A binder to this site must cover a greasy, methionine-rich surface while finding partners for the charged and polar side chains in and around it. The target is the N,N'-diacetylchitobiose-specific enzyme IIB component of the phosphotransferase system (PTS), and the binder is an antibody Fv. All structures are computed, and every effect comes from comparing predicted interfaces, not from measurement.

Target sequence: MKNIVLCCAAGMSTSMLVQRMQAAAQQKGVEVSIKAVPVAEFKDNLAAADIILLGPQVKYEQAKLQAMADPFGKKVAVIDMMDYGMMKGDAVLDKALKLME

Starting design: VH: EVQLQQSGAELARPGASVKLSCKASGYTFITDVIQWVKQRPGQGLEWIGAILLGNGQTRYIQNFKGKATLTADKSSSTAYMQLSSLASEDSAVYYCARPDYERLIFTMAYWGQGTSVTVSS VL: DIVMTQSPASLSMAIGEKVTIRCITSTDVSTSLNWYQQKPGEPPKLLISEASKLVPGVPSRFSSSGYGTDFVFTIENMLSEDVADYYCLQDYSDTYTFGGGTKLEIK

Structure prediction before any mutation:
């Protein structure tokens, strides 16, 4: 089972994106755990995550968070702005799965 | 407070092109997506495509590839749709629409007033 | 493209009656199904998002349910102001599609 962790800015709910990603995983028959946490909780979730996805509004954190993730061999990727704006859970899930291969 | 102001009615001849505009006012988000919808007189709604104001990324439904071209001017928060090779079936009202991110509604929630395009010889 | 079959195409109802409109999708759209109302000369108005979430400010006599491919929209106790065209919309895929619409009139 793969663990996908989303880190997004405060004041913007990612719960709908997570729900749409979960629905897409069920339709594809893929076993994943998907959850969203505040950026402040990144370190506490890093060890359990197989990949970390950043909301586009916190893209400026990517280099810092990737440096923290590198010793663990884990990828920190920014969610595509169009996929986020249109709440495309399927596309976000597919891209995350490819990056974990 | 959030508004989508569309350009005025267009009268065009077959084979011509027209360019419609949709100006977003109020505040906008970096992830704002302007979507376009066609409605012919007395008929239903057709989704055309979407454009991301922040970087100009687009998506089109197959039927409108080659017919509609979406562009954006980020500095003026304005989206454009050019319709090419106009024919009588392009006579319609064209709407622009966007999500309501404050209410967490990610489908088309705010709509412009619509722009009428009439194609006649 | 996901095909949307909306029924009925037209419906005449008396004030106070229950209105039922159905939307069937060609593939599973999960809860990514929305309902719009459109009155003559006006742009569409979103009533319900995410299959069942009533938009703030929309009267509670409007409701919808469903999941996957089969969705139902309901107006309890129809009022004269509910005379309009109604459309379902899927926003599950990269490209969106509307149902064919339902014209609602007073009997």
């Amino acid at each position: 089972m793969k663990n996908i962790v989303l880190c997004c800015a405060a004041g913007m709910s990612t719960s709908m994106l997570v729900q749409r990603m979960q629905a897409a995983a069920q339709q594809k028959g893929v076993e994943v755990s998907i959850k969203a946490v505040p950026v402040a909780e990144f370190k506490d979730n890093l060890a359990a995550a197989d990949i970390i996805l950043l909301g586009p509004q916190v893209k400026y954190e990517q280099a810092k968070l990737q440096a923290m993730a590198d010793p663990f061999g884990k990828k920190v990727a920014v969610i595509d702005m169009m996929d986020y704006g249109m709440m495309k859970g399927d596309a976000v899930l597919d891209k995350a799965l490819k990056l974990m291969e | 407070e959030v508004q989508l102001q569309q350009s005025g009615a267009e009268l065009a001849r077959p084979g011509a092109s027209v360019k419609l505009s949709c100006k977003a006012s109020g505040y906008t988000f970096i992830t704002d997506v302007i979507q376009w919808v066609k409605q012919r007189p007395g008929q239903g709604l057709e989704w055309i495509g979407a454009i991301l104001l922040g970087n100009g990324q687009t998506r089109y439904i197959q039927n409108f590839k080659g017919k509609a071209t979406l562009t954006a001017d980020k500095s003026s928060s304005t989206a454009y749709m050019q319709l090419s090779s106009l024919a009588s079936e392009d006579s319609a009202v064209y709407y622009c629409a966007r999500p309501d991110y404050e209410r967490l509604i990610f489908t088309m929630a705010y709509w412009g007033q619509g722009t009428s395009v009439t194609v006649s010889s | 493209d996901i095909v949307m079959t909306q029924s009925p195409a037209s419906l005449s109802m008396a004030i106070g009656e229950k209105v039922t409109i159905r939307c069937i999708t060609s593939t599973d759209v999960s809860t990514s199904l929305n309902w719009y109302q459109q009155k003559p000369g006006e742009p569409p108005k979103l009533l319900i998002s995410e299959a069942s979430k009533l938009v703030p400010g929309v009267p509670s006599r409007f409701s919808s349910s469903g999941y996957g491919t089969d969705f139902v929209f309901t107006i309890e106790n129809m009022l004269s102001e509910d005379v309009a065209d109604y459309y379902c919309l899927q926003d599950y895929s990269d490209t969106y599609t509307f149902g064919g619409g339902t014209k609602l009139e007073i009997k």

Numbering is sequential along each chain. Binder residues are marked heavy or light, and all others belong to the target. Initially, the heavy chain lies mainly over target M81, M82 and G85–M87, while the light chain reaches target M16, R20, Q27 and K88. Each variant is built on and compared with the running best, at first the starting design.

Heavy A50→F enlarges a CDR-H2 residue that rests against target M86. With this edit, predicted affinity falls sharply. No dependable bound arrangement emerges, so the ring's contacts are unknown. The likeliest explanation is that a space suited to a methyl group cannot take a phenyl ring.

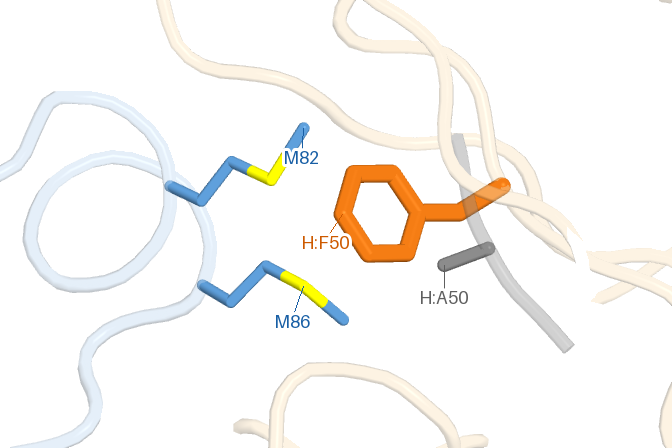
Heavy A50→F with target M82 and M86; in close-ups the old side chain is gray, the new one orange and target residues blue. Only one of the repeated predictions is pictured each time, with dashes for its possible hydrogen bonds; a bond that most other predictions lack is treated as absent in the text.

Heavy T31→I (CDR-H1) and light S30→R (CDR-L1) come together. The threonine only grazes target P56, Q57, M81, Y84 and G85, and the serine only brushes target A23 and Q27. The computed verdict is a large gain, and this variant becomes the running best. Heavy I31 settles against target Y84 and G85. Light R30 lies along target A23 and A24, hydrogen-bonds to Q27 and forms a salt bridge with D90, which also gains a hydrogen bond from light Y92. Both edits turn marginal contacts into substantial ones, but their shares of the gain cannot be separated.

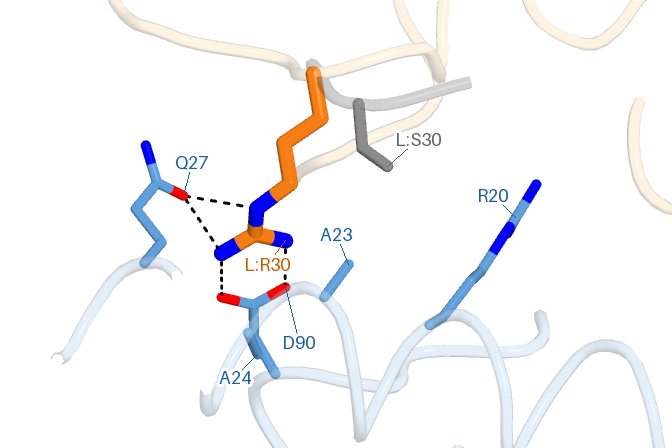
Light S30→R with target R20, A23, A24, Q27 and D90.

Light Y96→F removes the hydroxyl from a CDR-L3 tyrosine that touches target M86 and K88 and hydrogen-bonds to the latter. The variant is predicted to bind more loosely than the running best. The ring now meets target M82 and M86, the binder shifts, and heavy R59 loses its salt bridge with target D83. The hydroxyl may help hold the binder in register.

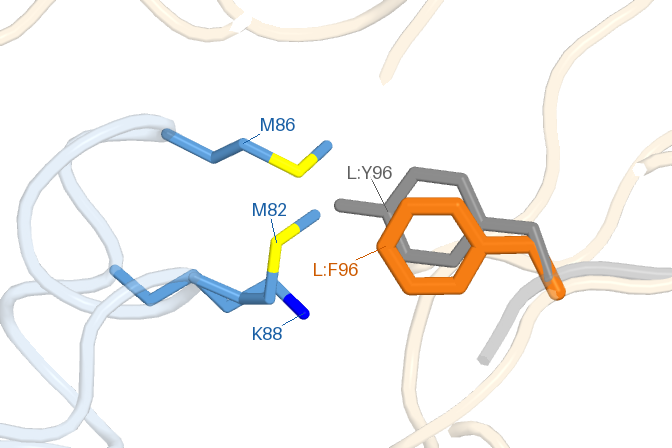
Light Y96→F with target M82, M86 and K88, the old binder laid onto the new pose.

Heavy F106→L is paired with light S32→Y. The CDR-H3 phenylalanine sits against target M16 and M87, while the CDR-L1 serine scarcely reaches target R20. In the model, the pair looks like a major downgrade. Heavy L106 keeps both methionine contacts, and both new side chains touch target R20, but light R30 leaves target A24. Losing the flat ring could be costly, as could crowding around target R20; neither edit is tested alone.

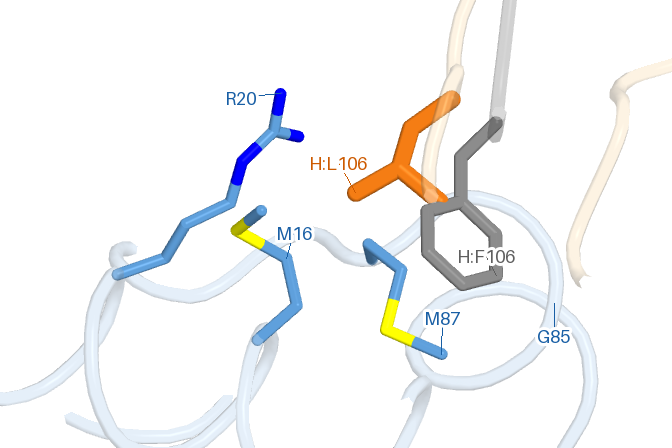
Heavy F106→L with target M16, R20, G85 and M87.

Light Y96→D puts a carboxylate in place of the tyrosine that engages target M86 and K88. In silico, this should lower affinity substantially. The aspartate forms a salt bridge with target K88 but gives up M86. Light D28 and R30 lose their hydrogen bonds to target Q27, and heavy R59 comes near the like charge of target K95. An ion pair apparently cannot replace a ring that both covers methionine and reaches lysine.

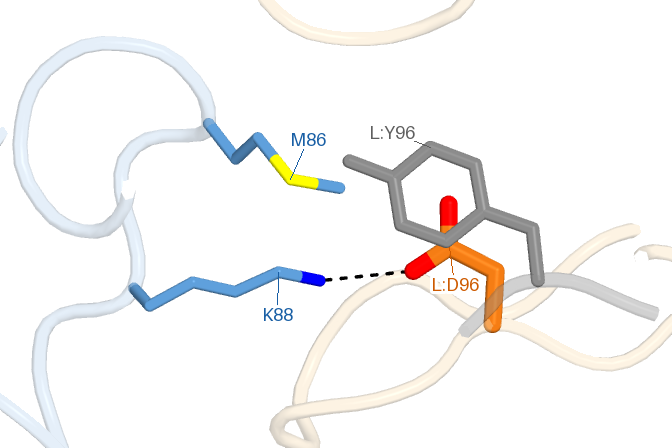
Light Y96→D with target M86 and K88.

Heavy F29→R changes a CDR-H1 residue with no lasting target contact. Predicted binding is essentially unchanged, and the edit is not kept. The arginine finds no steady partner either, which probably explains the indifference. A hydrogen bond appears between heavy Q57 and target D80 without evident benefit.

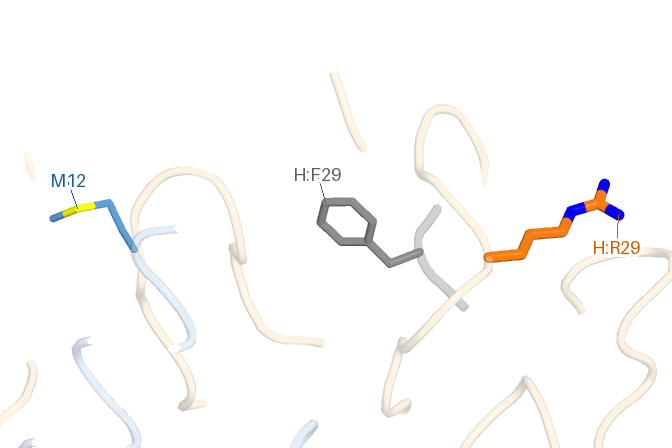
Heavy F29→R with target M12.

Light S93→Q lengthens a CDR-L3 residue that makes a backbone hydrogen bond with target K88. Affinity is expected to decrease. The glutamine touches target A91 and hydrogen-bonds to target D94, but the bond with K88 disappears. Heavy V33 also leaves target G85, and light D28 loses its bond to target Q27. Reaching new partners seems to pull the binder away from established ones.

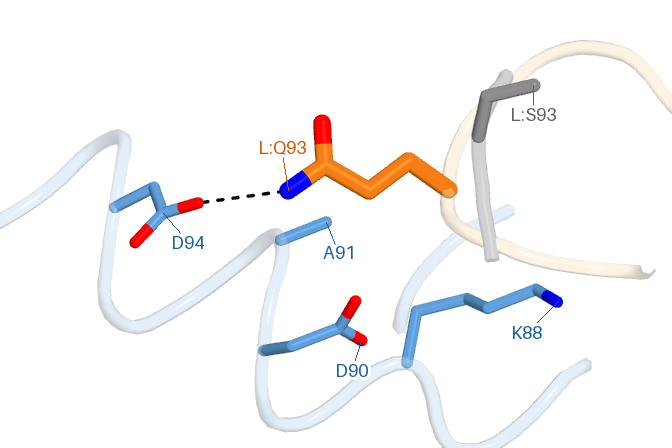
Light S93→Q with target K88, D90, A91 and D94, the old binder laid onto the new pose.

Light D94→W replaces a CDR-L3 aspartate that lies close to the like charge of target D83. The calculation returns a large loss. The indole spreads over target M82, D83, M86 and K88, yet light D28, R30 and Y92 lose contacts with target Q27, A24 and D90, respectively. Although the repulsion is gone, so bulky a ring may pry the light chain from its seat.

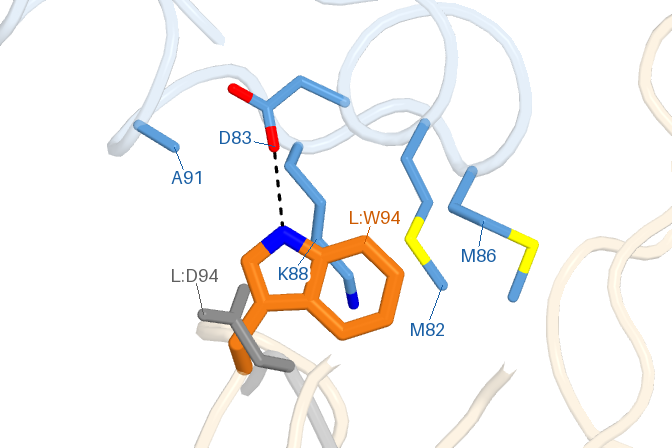
Light D94→W with target M82, D83, M86, K88 and A91.

Heavy R59→Y and light R30→W exchange arginines for aromatics. Heavy R59, in CDR-H2, lies on target M82 and M86 and pairs with D83; light R30 engages target A23, A24, Q27 and D90. The variant is predicted to be far looser than the running best, and the model finds no reliable placement for it. Neither ring can form a salt bridge, which plausibly matters, though the damage cannot be assigned to either edit.

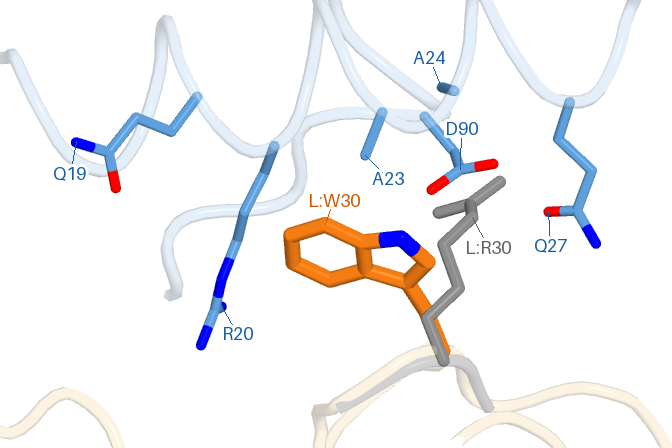
Light R30→W with target Q19, R20, A23, A24, Q27 and D90, the variant laid onto the earlier design's pose.

Heavy F106→S accompanies light D94→R, altering the ring on target M16 and M87 and the acid near target D83. Checked computationally, the combination appears much weaker. Heavy S106 hydrogen-bonds to target R20 and still touches M87, but no longer covers M16. Light R94 forms a salt bridge with target D83. Lost nonpolar cover may outweigh these polar gains, although the long arginine could itself be a poor fit.

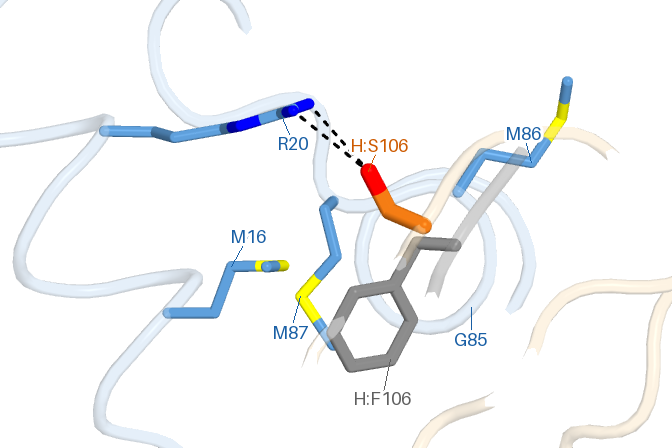
Heavy F106→S with target M16, R20, G85, M86 and M87.

Light D28→Y replaces a CDR-L1 hydrogen-bond partner of target Q27. According to the model, this should reduce affinity. The tyrosine keeps a hydrogen bond to target Q27 and also leans on it. However, light R30 loses target A24 and its own bond to Q27, and approaches the positive charge of target R20. The ring probably improves its own contact at its neighbor's expense.

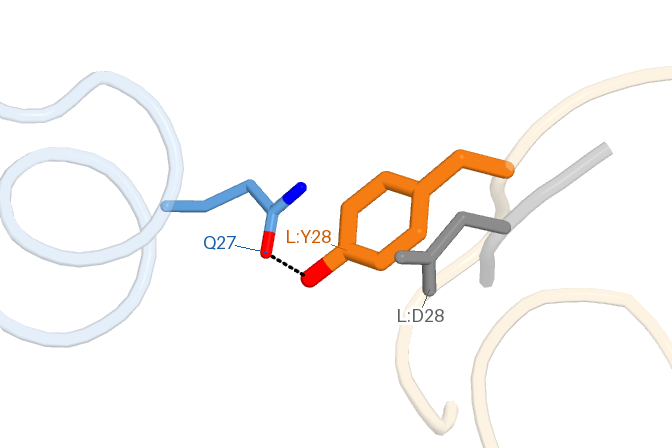
Light D28→Y with target Q27.

Light S32→N and light Y96→T change the serine skimming target R20 and the tyrosine on target M86 and K88. Binding is predicted to be impaired. Neither new residue holds a steady target contact, and heavy L52 separates from target M82. The result fits the other replacements of light Y96, though the asparagine may contribute.

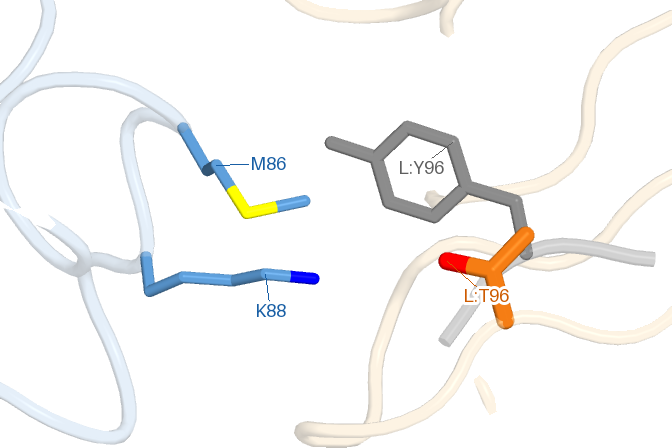
Light Y96→T with target M86 and K88.

Light R30→S and light Y92→F concern the arginine spanning target A23, A24, Q27 and D90, and the CDR-L3 tyrosine that touches and hydrogen-bonds to target D90. With both edits, modelled affinity declines. The serine only skims target Q27, while the phenylalanine stays against target D90 without a hydrogen bond. Polar pairing with this acid therefore seems valuable, but the arginine's helix contacts vanish too, so the cause is not isolated.

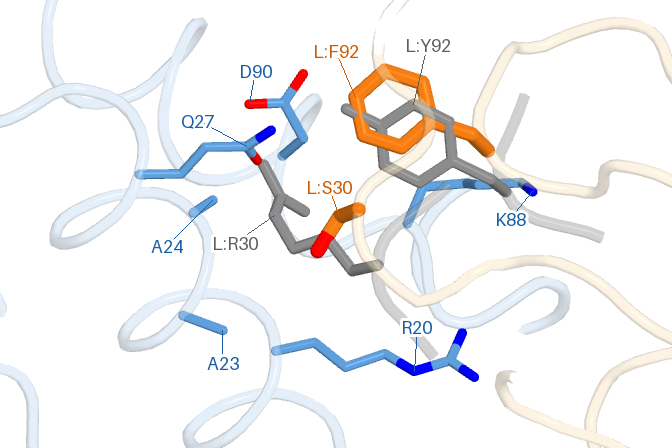
Light R30→S and light Y92→F with target R20, A23, A24, Q27, K88 and D90.

Heavy L104→G removes a CDR-H3 side chain that makes only glancing contact with target M16. The prediction is a gain, and the variant becomes the running best. The glycine itself hardly reaches target M12, but heavy F106 now rests against that methionine. Less bulk or a freer backbone may let the loop settle more closely.

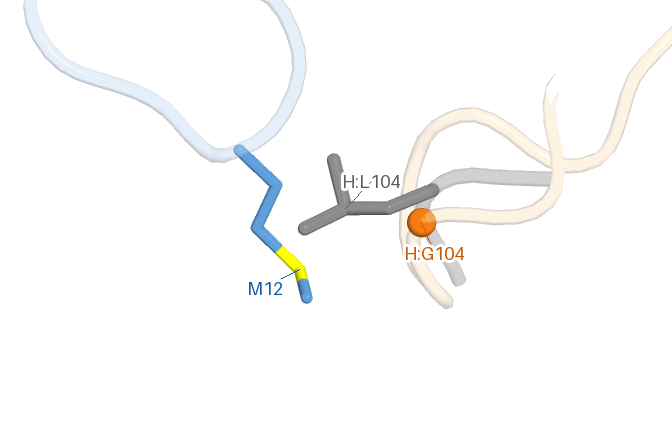
Heavy L104→G with target M12.

Heavy L52→V shortens a CDR-H2 residue lying against target M81 and M82. Its predicted binding is about that of the running best, which retains leucine. Valine reaches both methionines, so either aliphatic side chain seems adequate. Nearby, heavy I31 takes over target M81 from heavy I30. Heavy F106 also loses target M12 and S13 without a net penalty, which cautions against crediting any one such contact.

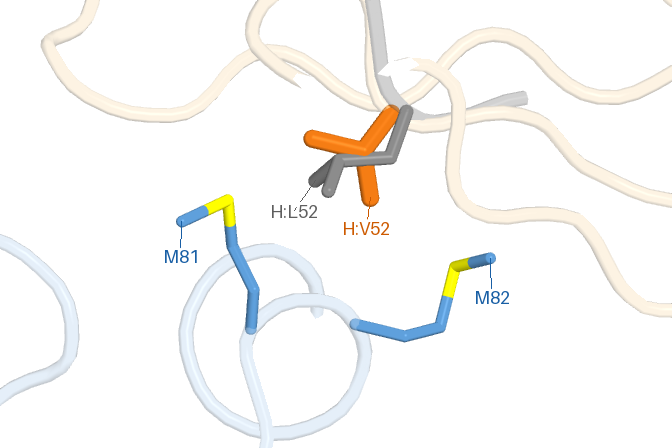
Heavy L52→V with target M81 and M82.

Light D94→L substitutes a branched hydrocarbon for the aspartate near target D83. In the model this looks like an upgrade, and it becomes the running best. Leucine lies against target K88, and the only contact lost elsewhere is between heavy V33 and target M82. Relief of repulsion cannot be the whole explanation, since the tryptophan and arginine variants also remove the acid. Leucine probably does so at a size the site accepts.

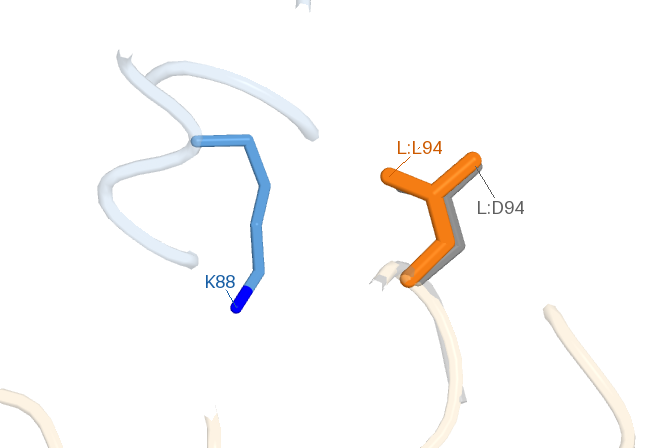
Light D94→L with target K88.

The overall best design carries heavy T31→I, heavy L104→G, light S30→R and light D94→L, and is predicted to bind far better than the starting design.

Final design: VH: EVQLQQSGAELARPGASVKLSCKASGYTFIIDVIQWVKQRPGQGLEWIGAILLGNGQTRYIQNFKGKATLTADKSSSTAYMQLSSLASEDSAVYYCARPDYERGIFTMAYWGQGTSVTVSS VL: DIVMTQSPASLSMAIGEKVTIRCITSTDVRTSLNWYQQKPGEPPKLLISEASKLVPGVPSRFSSSGYGTDFVFTIENMLSEDVADYYCLQDYSLTYTFGGGTKLEIK

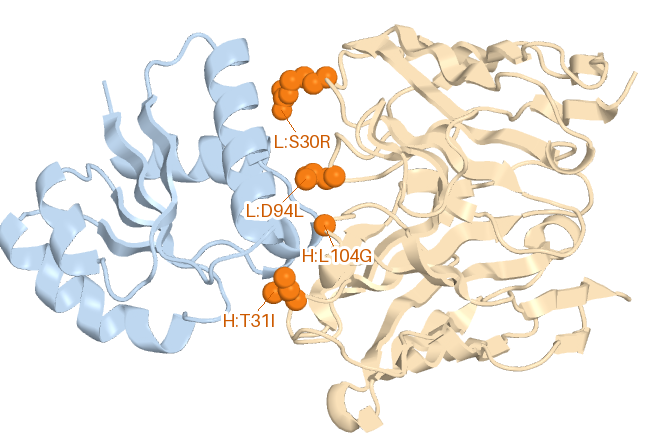
The final complex, with the target pale blue, the binder pale orange and side chains that differ from the start as orange spheres.

For this target, the predictions favor closely fitted nonpolar cover secured by well-placed polar groups. On the heavy chain, that means a small residue at 50 against target M86, leucine or valine at 52 near target M81, and glycine at 104. They also favor heavy I31 on target Y84 and G85, heavy F106 over target M16 and M87, and heavy R59 paired with target D83, though these three are changed only alongside other edits.

On the light chain, they favor D28 and R30 at target Q27, with R30 and Y92 both engaging target D90, again on evidence from paired edits. Around target K88, light S93 supplies a backbone hydrogen bond, light L94 a mid-sized nonpolar surface, and light Y96 both a ring and a hydroxyl. The predictions disfavor large rings at heavy 50, light 28 and light 94, an acid beside target D83, and new contacts that displace existing ones.